# Substitutions in a minibinder against thiol peroxidase

A helical phenylalanine stands out on the surface of thiol peroxidase, in a site otherwise built largely from loops. This peroxide-reducing enzyme was the target for an 83-residue minibinder. All structures and effects on binding described here came from computational prediction, and none was measured.

Target sequence: MSHRTVNFKGNPVPLEGPELKPGDTAPNFRLQQNAADGLGDATLDDFAGKTLLISVVPSLDTSVCAQQTRTFNQKAAQLPDNVAVLTVSMDLPFAQARFCGTEHIDRIKVLSDHRTADFGRAYGLLIAEGPLQRILARAVFVVGPDRKIKYVEYVPEITQEPNYDAALAAVA

Starting binder: GERMEKLEEYMKFMEDFIEKYGDDYDADDAKLVLLAALFRIFDEEDLEYLREKLPELFEKYPDFNSEEWIEDFKEFLKEYLNS

Structure prediction before any mutation:
């Protein structure tokens, strides 16, 4: 039986869920988002027909996660209209709204898995044990309009940035 | 009540975390650990209640990892639960 792990400062921590690969059908999700009239949901179906770049971070309140989100927000301005860029974290929606307001994040959607962790389990990102139990590991996915995964990076060390160029190349 | 007991459990976790890991982990690590601990201690019903109240707390205490933050956060939560 394989035991999936990710490193946190060089120490392995266990992950829950499958390792998704290019060619797999992207699992559905239901994530929380801030909307103009309060708190709402976003599902995979809400992005039907689009290519999705899904940026997953442990928490927006940390430095590497903030940089990852700023970078994809900046790059999103250069992507075609048929591409949606998402950031997913375990932060509660109010913390996500605070981050977006402070950092002027306005080109991407920021979504929370806090309520159920179903995204984390389905995408193989949920930390299963230890002091970081129940938050998400770092990853990037590109999902085509056919809902097939075109690109995935499970970042091997939580404190390291992902490969931005590879992810962006897969969007094309 | 039951929420007070969970708050006391959360505060004890914070104190134990600082004692055990305070020299080993930086500010970012502390933020991740404290976020994770919310899900371990508070159930979904508690978190729904806290979603309404946590913005006030986090506006006052934006830095989760300093010793000053920890003491002020404990005092804020005690006052909050007693109001």

That phenylalanine, target F94, lay against binder L54, P55 and F58. The binder's second helix laid L32, L35, A36 and F39 across target loops containing P58, M90, L132 and I135. Nearby, binder D28 hydrogen-bonded to target S63, binder D26 and D29 formed salt bridges with target K9, and binder E44 paired with target R115.

Each design added substitutions to the best binder so far, called the parent sequence, and was compared with it.

## Design 1: F39P and F64N

Binder F39, in helix 2, rested against target M90, H114 and R134, while the binder's loop residue F64 grazed target D61. With F39P and F64N, predicted binding went down, and the pair was dropped. No reliable pose emerged. Proline lacks a backbone amide hydrogen and may have disrupted the helix, though F64N could also have contributed.

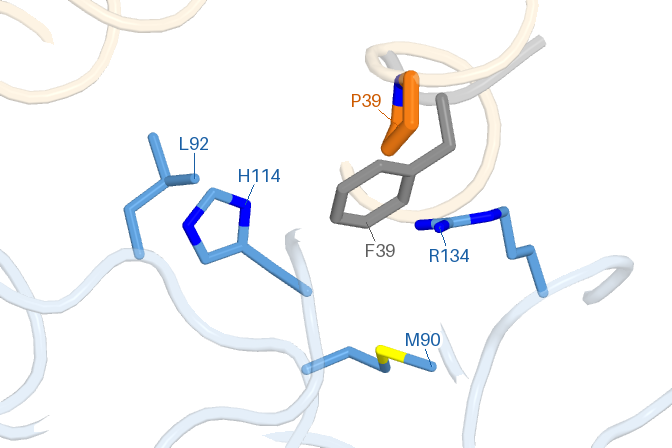
F39P is shown near target M90, H114 and R134, with the old side chain gray, the new one orange and target residues blue. Each close-up shows one of several predicted models, with close polar atoms joined by dashes; the text counts only contacts that most of the models share.

## Design 2: L35F and L54F

Binder L35, in helix 2, touched target I135, and binder L54, in a loop, touched target F94. Consider L35F with L54F, which tended to worsen modelled binding and was set aside. The binder could not be placed with confidence. Both positions stayed hydrophobic, so the bulk or shape of a ring may have been the obstacle.

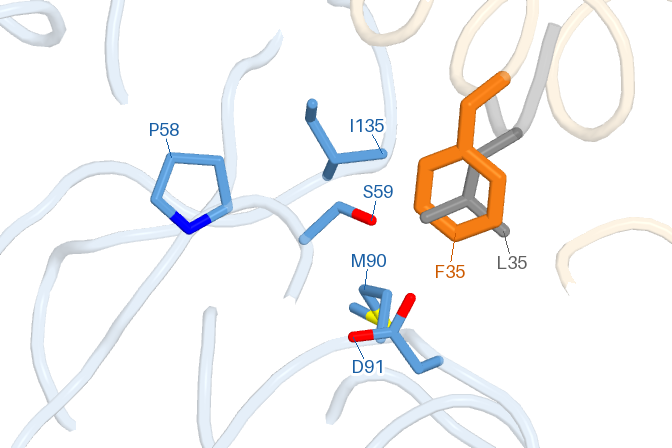
L35F is shown among target P58, S59, M90, D91 and I135.

## Design 3: L32Y, L35I and F58Y

Binder L32 sat against target P58, S59 and T62, binder L35 against target I135, and binder F58, in helix 4, against target F94. With L32Y, L35I and F58Y, the result was a looser predicted binder than the parent sequence, which stayed. The pose was uncertain. Tyrosine may have crowded position 32, but no substitution was tested alone.

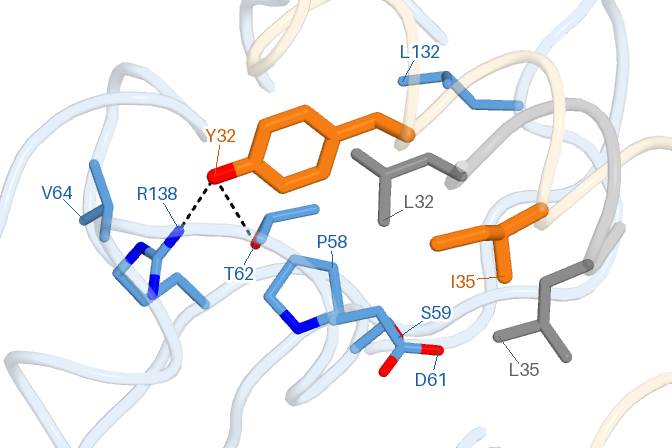
L32Y and L35I are shown near target P58, S59, T62 and L132.

## Design 4: M11K and F39L

Binder M11, in helix 1, had no lasting target contact, whereas F39 met target M90, H114 and R134. M11K and F39L made the design bind better in the prediction, and it became the parent sequence.

Binder L39 still touched target M90 and R134. Its neighbor R40 now lay against target Q133 and R134 and hydrogen-bonded to the Q133 backbone. The smaller leucine may have let the helix settle against this loop, although binder K11, still without a steady contact, could have helped indirectly.

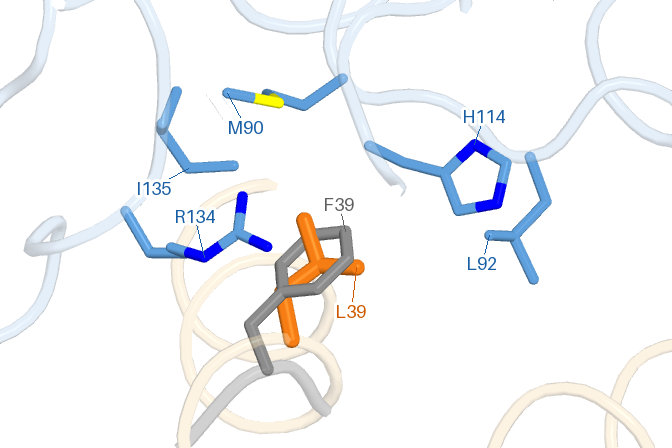
F39L is shown with target M90, L92, H114, R134 and I135.

## Design 5: A36M and L39V

In helix 2, binder A36 nestled against target L132 and I135, and binder L39 against target M90 and R134. A36M with L39V seemed to hurt computed binding, and neither was kept. There was no dependable pose to inspect. Methionine may have needed too much room, or valine, which is short and less suited to helices, may have replaced leucine poorly.

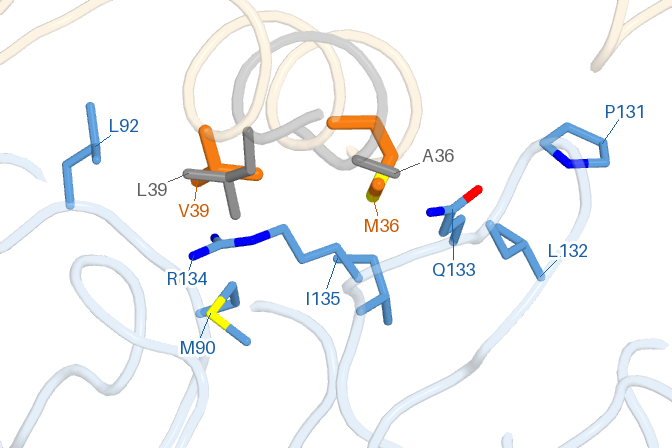
A36M and L39V are shown beside target M90, L132, R134 and I135.

## Design 6: L35T and F58I

Binder L35 by now contacted target M90, D91 and I135, and binder F58 leaned on target F94. The thing to know about L35T with F58I is that it left the predicted interaction about the same, so the parent sequence stayed.

Binder T35 only brushed target S59 and I135, and I58 met target R98. New contacts of binder Y25 with target F8 and binder L32 with target I135 may have offset the lost packing.

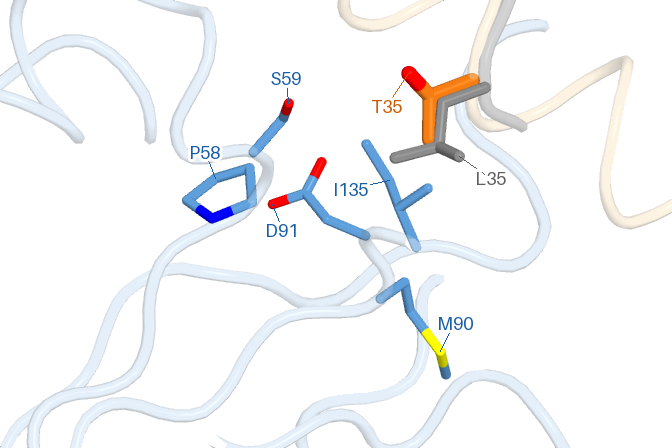
L35T is shown among target S59, M90, D91 and I135.

## Design 7: A36Y and E44W

Binder A36 faced target L132 and I135, while E44, in helix 3, formed a salt bridge with target R115. With A36Y and E44W, predicted binding fell sharply, and the pair was discarded. No trustworthy pose remained. Tyrosine probably overfilled the space around the alanine, and tryptophan could not preserve the charge pair, but their effects were not separated.

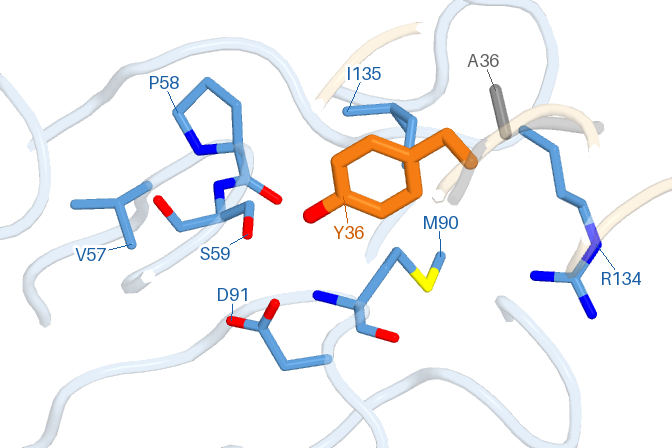
A36Y is shown near target P58, M90, R134 and I135, with the variant laid onto the earlier design's pose.

## Design 8: E44A and N65R

Binder E44 was paired with target R115, and the binder's loop residue N65 had no steady partner. Consider E44A with N65R, which tended to improve modelled binding and was carried forward.

Binder A44 rested against target R115, and binder E48, a helical turn along, took over the salt bridge. Target I135 gained contact with binder L32 and lost it with A36. Binder R65 made no stable contact. E48 may have been the better-placed acid, though the gain belonged to the pair of substitutions.

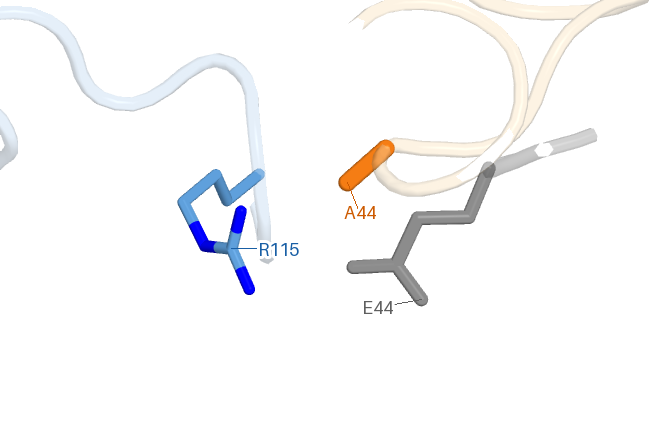
E44A is shown beside target R115.

## Design 9: D63N and Y80L

Neither binder D63, in a loop, nor Y80, in helix 5, consistently touched the target. With D63N and Y80L, the design was predicted to bind about as tightly as the parent sequence, which was retained.

Binder N63 hydrogen-bonded to target D61 and D91, as an amide can where an aspartate would be repelled. However, the bridge from binder E48 to target R115 disappeared, perhaps cancelling the benefit.

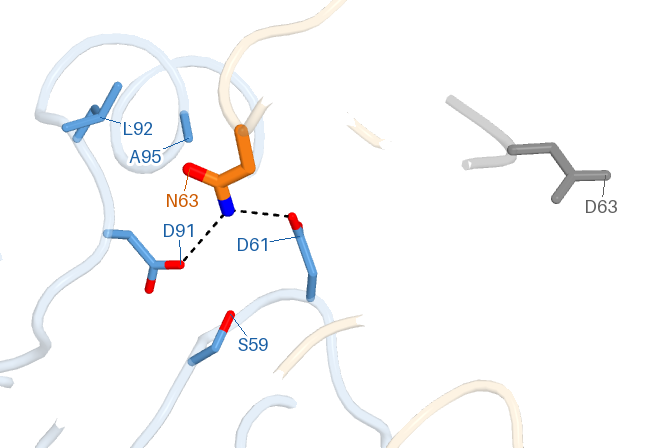
D63N is shown near target D61, D91 and L92, with the old binder laid onto the new pose.

## Design 10: L35F and R40F

Binder L35 touched target M90, D91 and I135. Binder R40 lay along target Q133 and R134 and hydrogen-bonded to the backbone of target P131 and Q133. L35F and R40F made the design bind far worse in the prediction, and it was rejected.

No pose was convincing. Phenylalanine cannot supply arginine's side-chain hydrogen bonds, and a ring at position 35 may again have fitted badly.

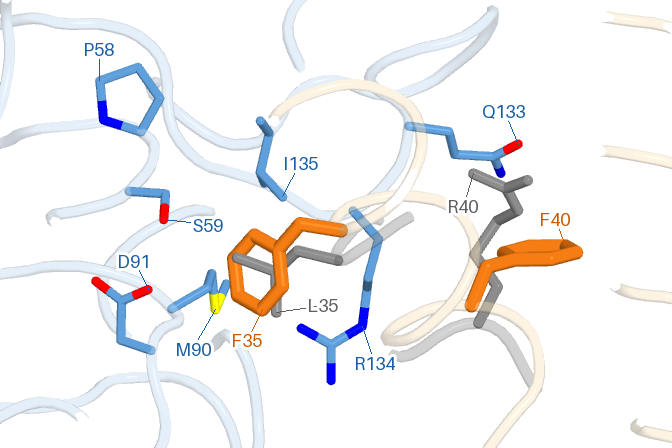
L35F and R40F are shown with target M90, D91, Q133, R134 and I135.

## Design 11: D29E and L57F

Binder D29, in helix 2, touched target F8 and formed a salt bridge with target K9, while L57, in helix 4, had no regular contact. D29E with L57F seemed neutral for computed binding and was not adopted.

Binder E29 kept the same charge and partners. Binder D24 gained a backbone hydrogen bond to target K9, and Y25 met target F8. Possibly balancing this, binder D26, L35 and E48 lost contact with target K9, D91 and R115, respectively.

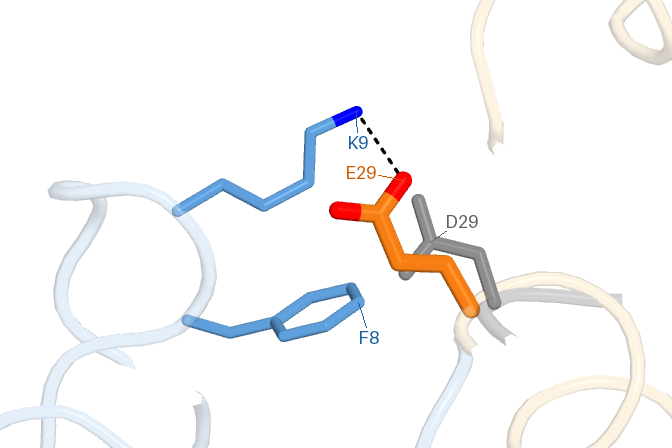
D29E is shown beside target F8 and K9.

## Design 12: R3Y, E8K and D63N

Binder R3 and E8, in helix 1, and D63, in its loop, all lacked steady target contacts. Together, R3Y, E8K and D63N strengthened the predicted interaction, and all entered the parent sequence.

Binder N63 hydrogen-bonded to target D61, D91 and the L92 backbone. Binder L38 reached target L92 and binder L39 reached target H114, while F58 left target F94. Binder Y3 and K8 found no lasting partners. Removing a charge beside acidic residues plausibly helped, but D63N had brought no gain alongside Y80L, so it could not take sole credit.

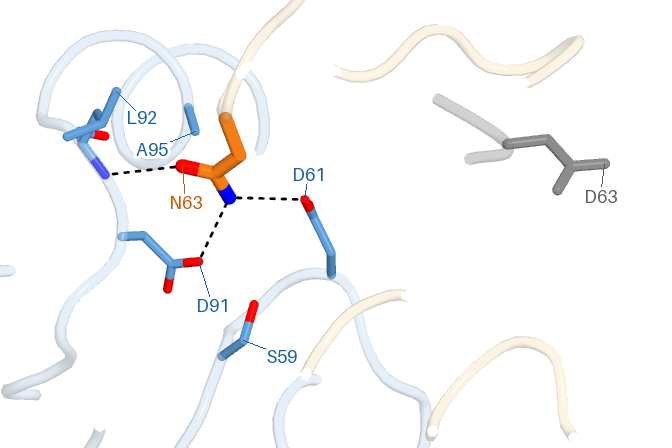
D63N is shown with target S59, D61, D91 and L92, with the old binder laid onto the new pose.

## Design 13: K12E and P62T

Binder K12, in helix 1, had no stable contact, whereas the binder's loop residue P62 sat against target F94, A95 and R98. With K12E and P62T, expected binding went down, and the parent sequence stood.

Binder T62 made a backbone hydrogen bond to target R98 in place of proline's packing. Binder L47, R51 and F58 gained contacts around target L92 and F94, but helix 2 lost some with target M90, L92 and H114. Proline's rigid ring may have held the loop in a useful shape.

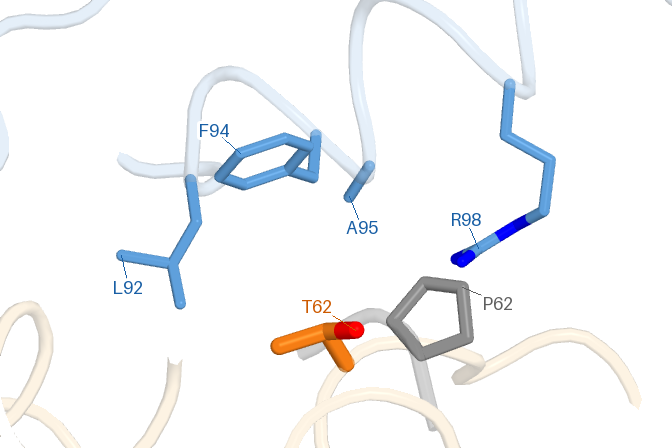
P62T is shown near target L92, F94, A95 and R98.

## Design 14: D24K and W69F

Binder D24, in helix 1, and W69, in a loop, had no persistent target contacts. Consider D24K with W69F, which tended to worsen predicted binding and was left behind. Neither new residue engaged the target. Binder R51 gained target F94 and binder L38 lost target L92, shifts that did not clearly explain the result.

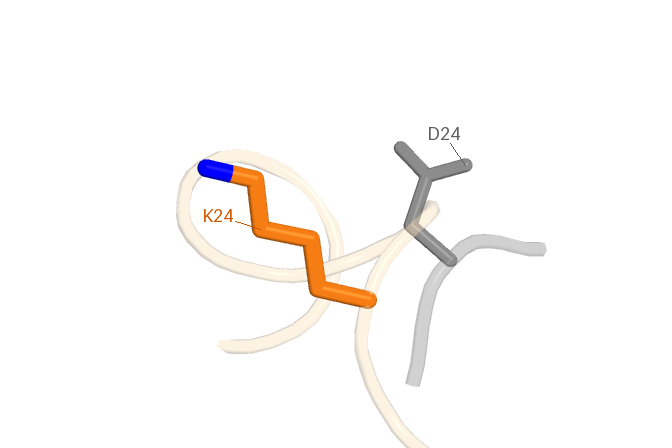
D24K is shown with the old binder laid onto the new pose and no target residue close enough to draw.

## Design 15: G1D and L57I

Neither binder G1, at the chain's start, nor L57, in helix 4, held a target contact. With G1D and L57I, the design was a far looser predicted binder than the parent sequence, which remained.

The new residues also lacked steady contacts, yet binder L38, L39 and E59 lost target L92, H114 and F94, respectively. The contacts did not reveal why, though a change in the binder's own packing was possible.

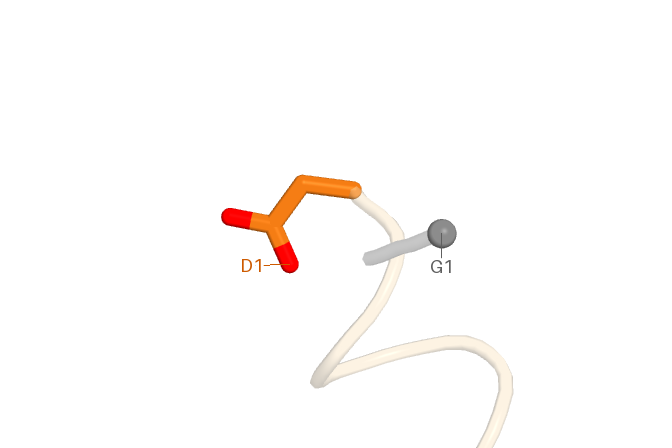
G1D is shown with the old binder laid onto the new pose and no target residue within drawing range.

## Design 16: D29E, A44E and P62V

Binder D29 engaged target F8 and K9, A44 touched target R115, and P62 met target F94, A95 and R98. D29E, A44E and P62V made modelled binding worse and were not kept.

Binder E29 retained its partners, E44 touched target R115 without a salt bridge, and V62 had no steady contact. Binder K31, L35 and L38 lost packing, despite gains elsewhere that included a bridge from binder R65 to target E103. Since D29E had been tolerated earlier, the other substitutions were likelier causes.

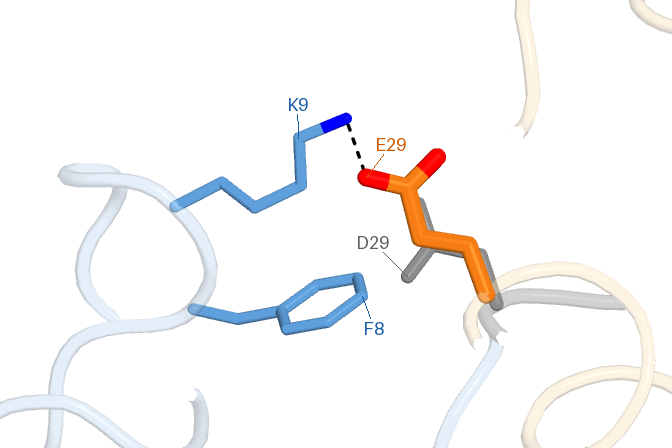
D29E is shown next to target F8 and K9.

## The final binder

Design 12 was the best overall and was predicted to bind far better than the start. It carried R3Y, E8K, M11K, F39L, E44A, D63N and N65R, and its interface was modelled with confidence.

Final sequence: GEYMEKLKEYKKFMEDFIEKYGDDYDADDAKLVLLAALLRIFDAEDLEYLREKLPELFEKYPNFRSEEWIEDFKEFLKEYLNS

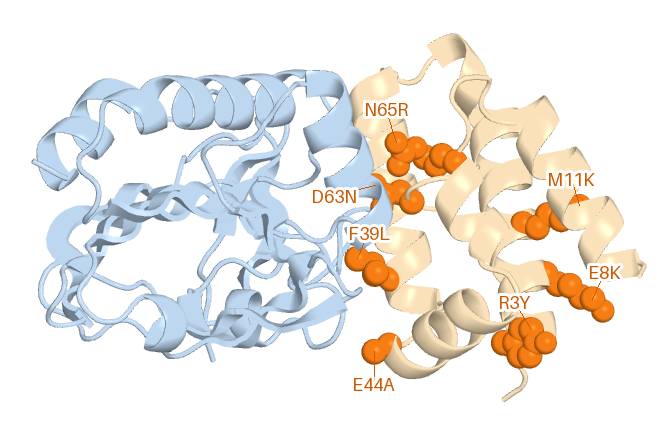
The whole final complex is shown with the target pale blue, the binder pale orange and side chains that differ from the start as orange spheres.

## What this target wants

The predictions favored a helix with moderately sized hydrophobic side chains: binder L32, L35, L38 and L39, plus a small A36, against target P58, M90, L92, L132 and I135. They also favored binder P62 against the target helix bearing F94.

Around that core, the favored design matched the target's polar groups. Acids at binder 26 and 29 met target K9, binder D28 bonded to target S63, and binder A44 and E48 met target R115. Binder R40 donated hydrogen bonds to the target backbone at P131 and Q133. Binder N63 faced the acidic target D61 and D91, with binder R65 also pairing with D61.

The predictions disfavored designs with aromatic residues at binder 32, 35 or 40, bulk at 36, proline or valine at 39, or a replacement for P62. These substitutions always came with others, so each warning is an inference. Positions without target contacts also deserved care, since changing only those could lower predicted binding greatly.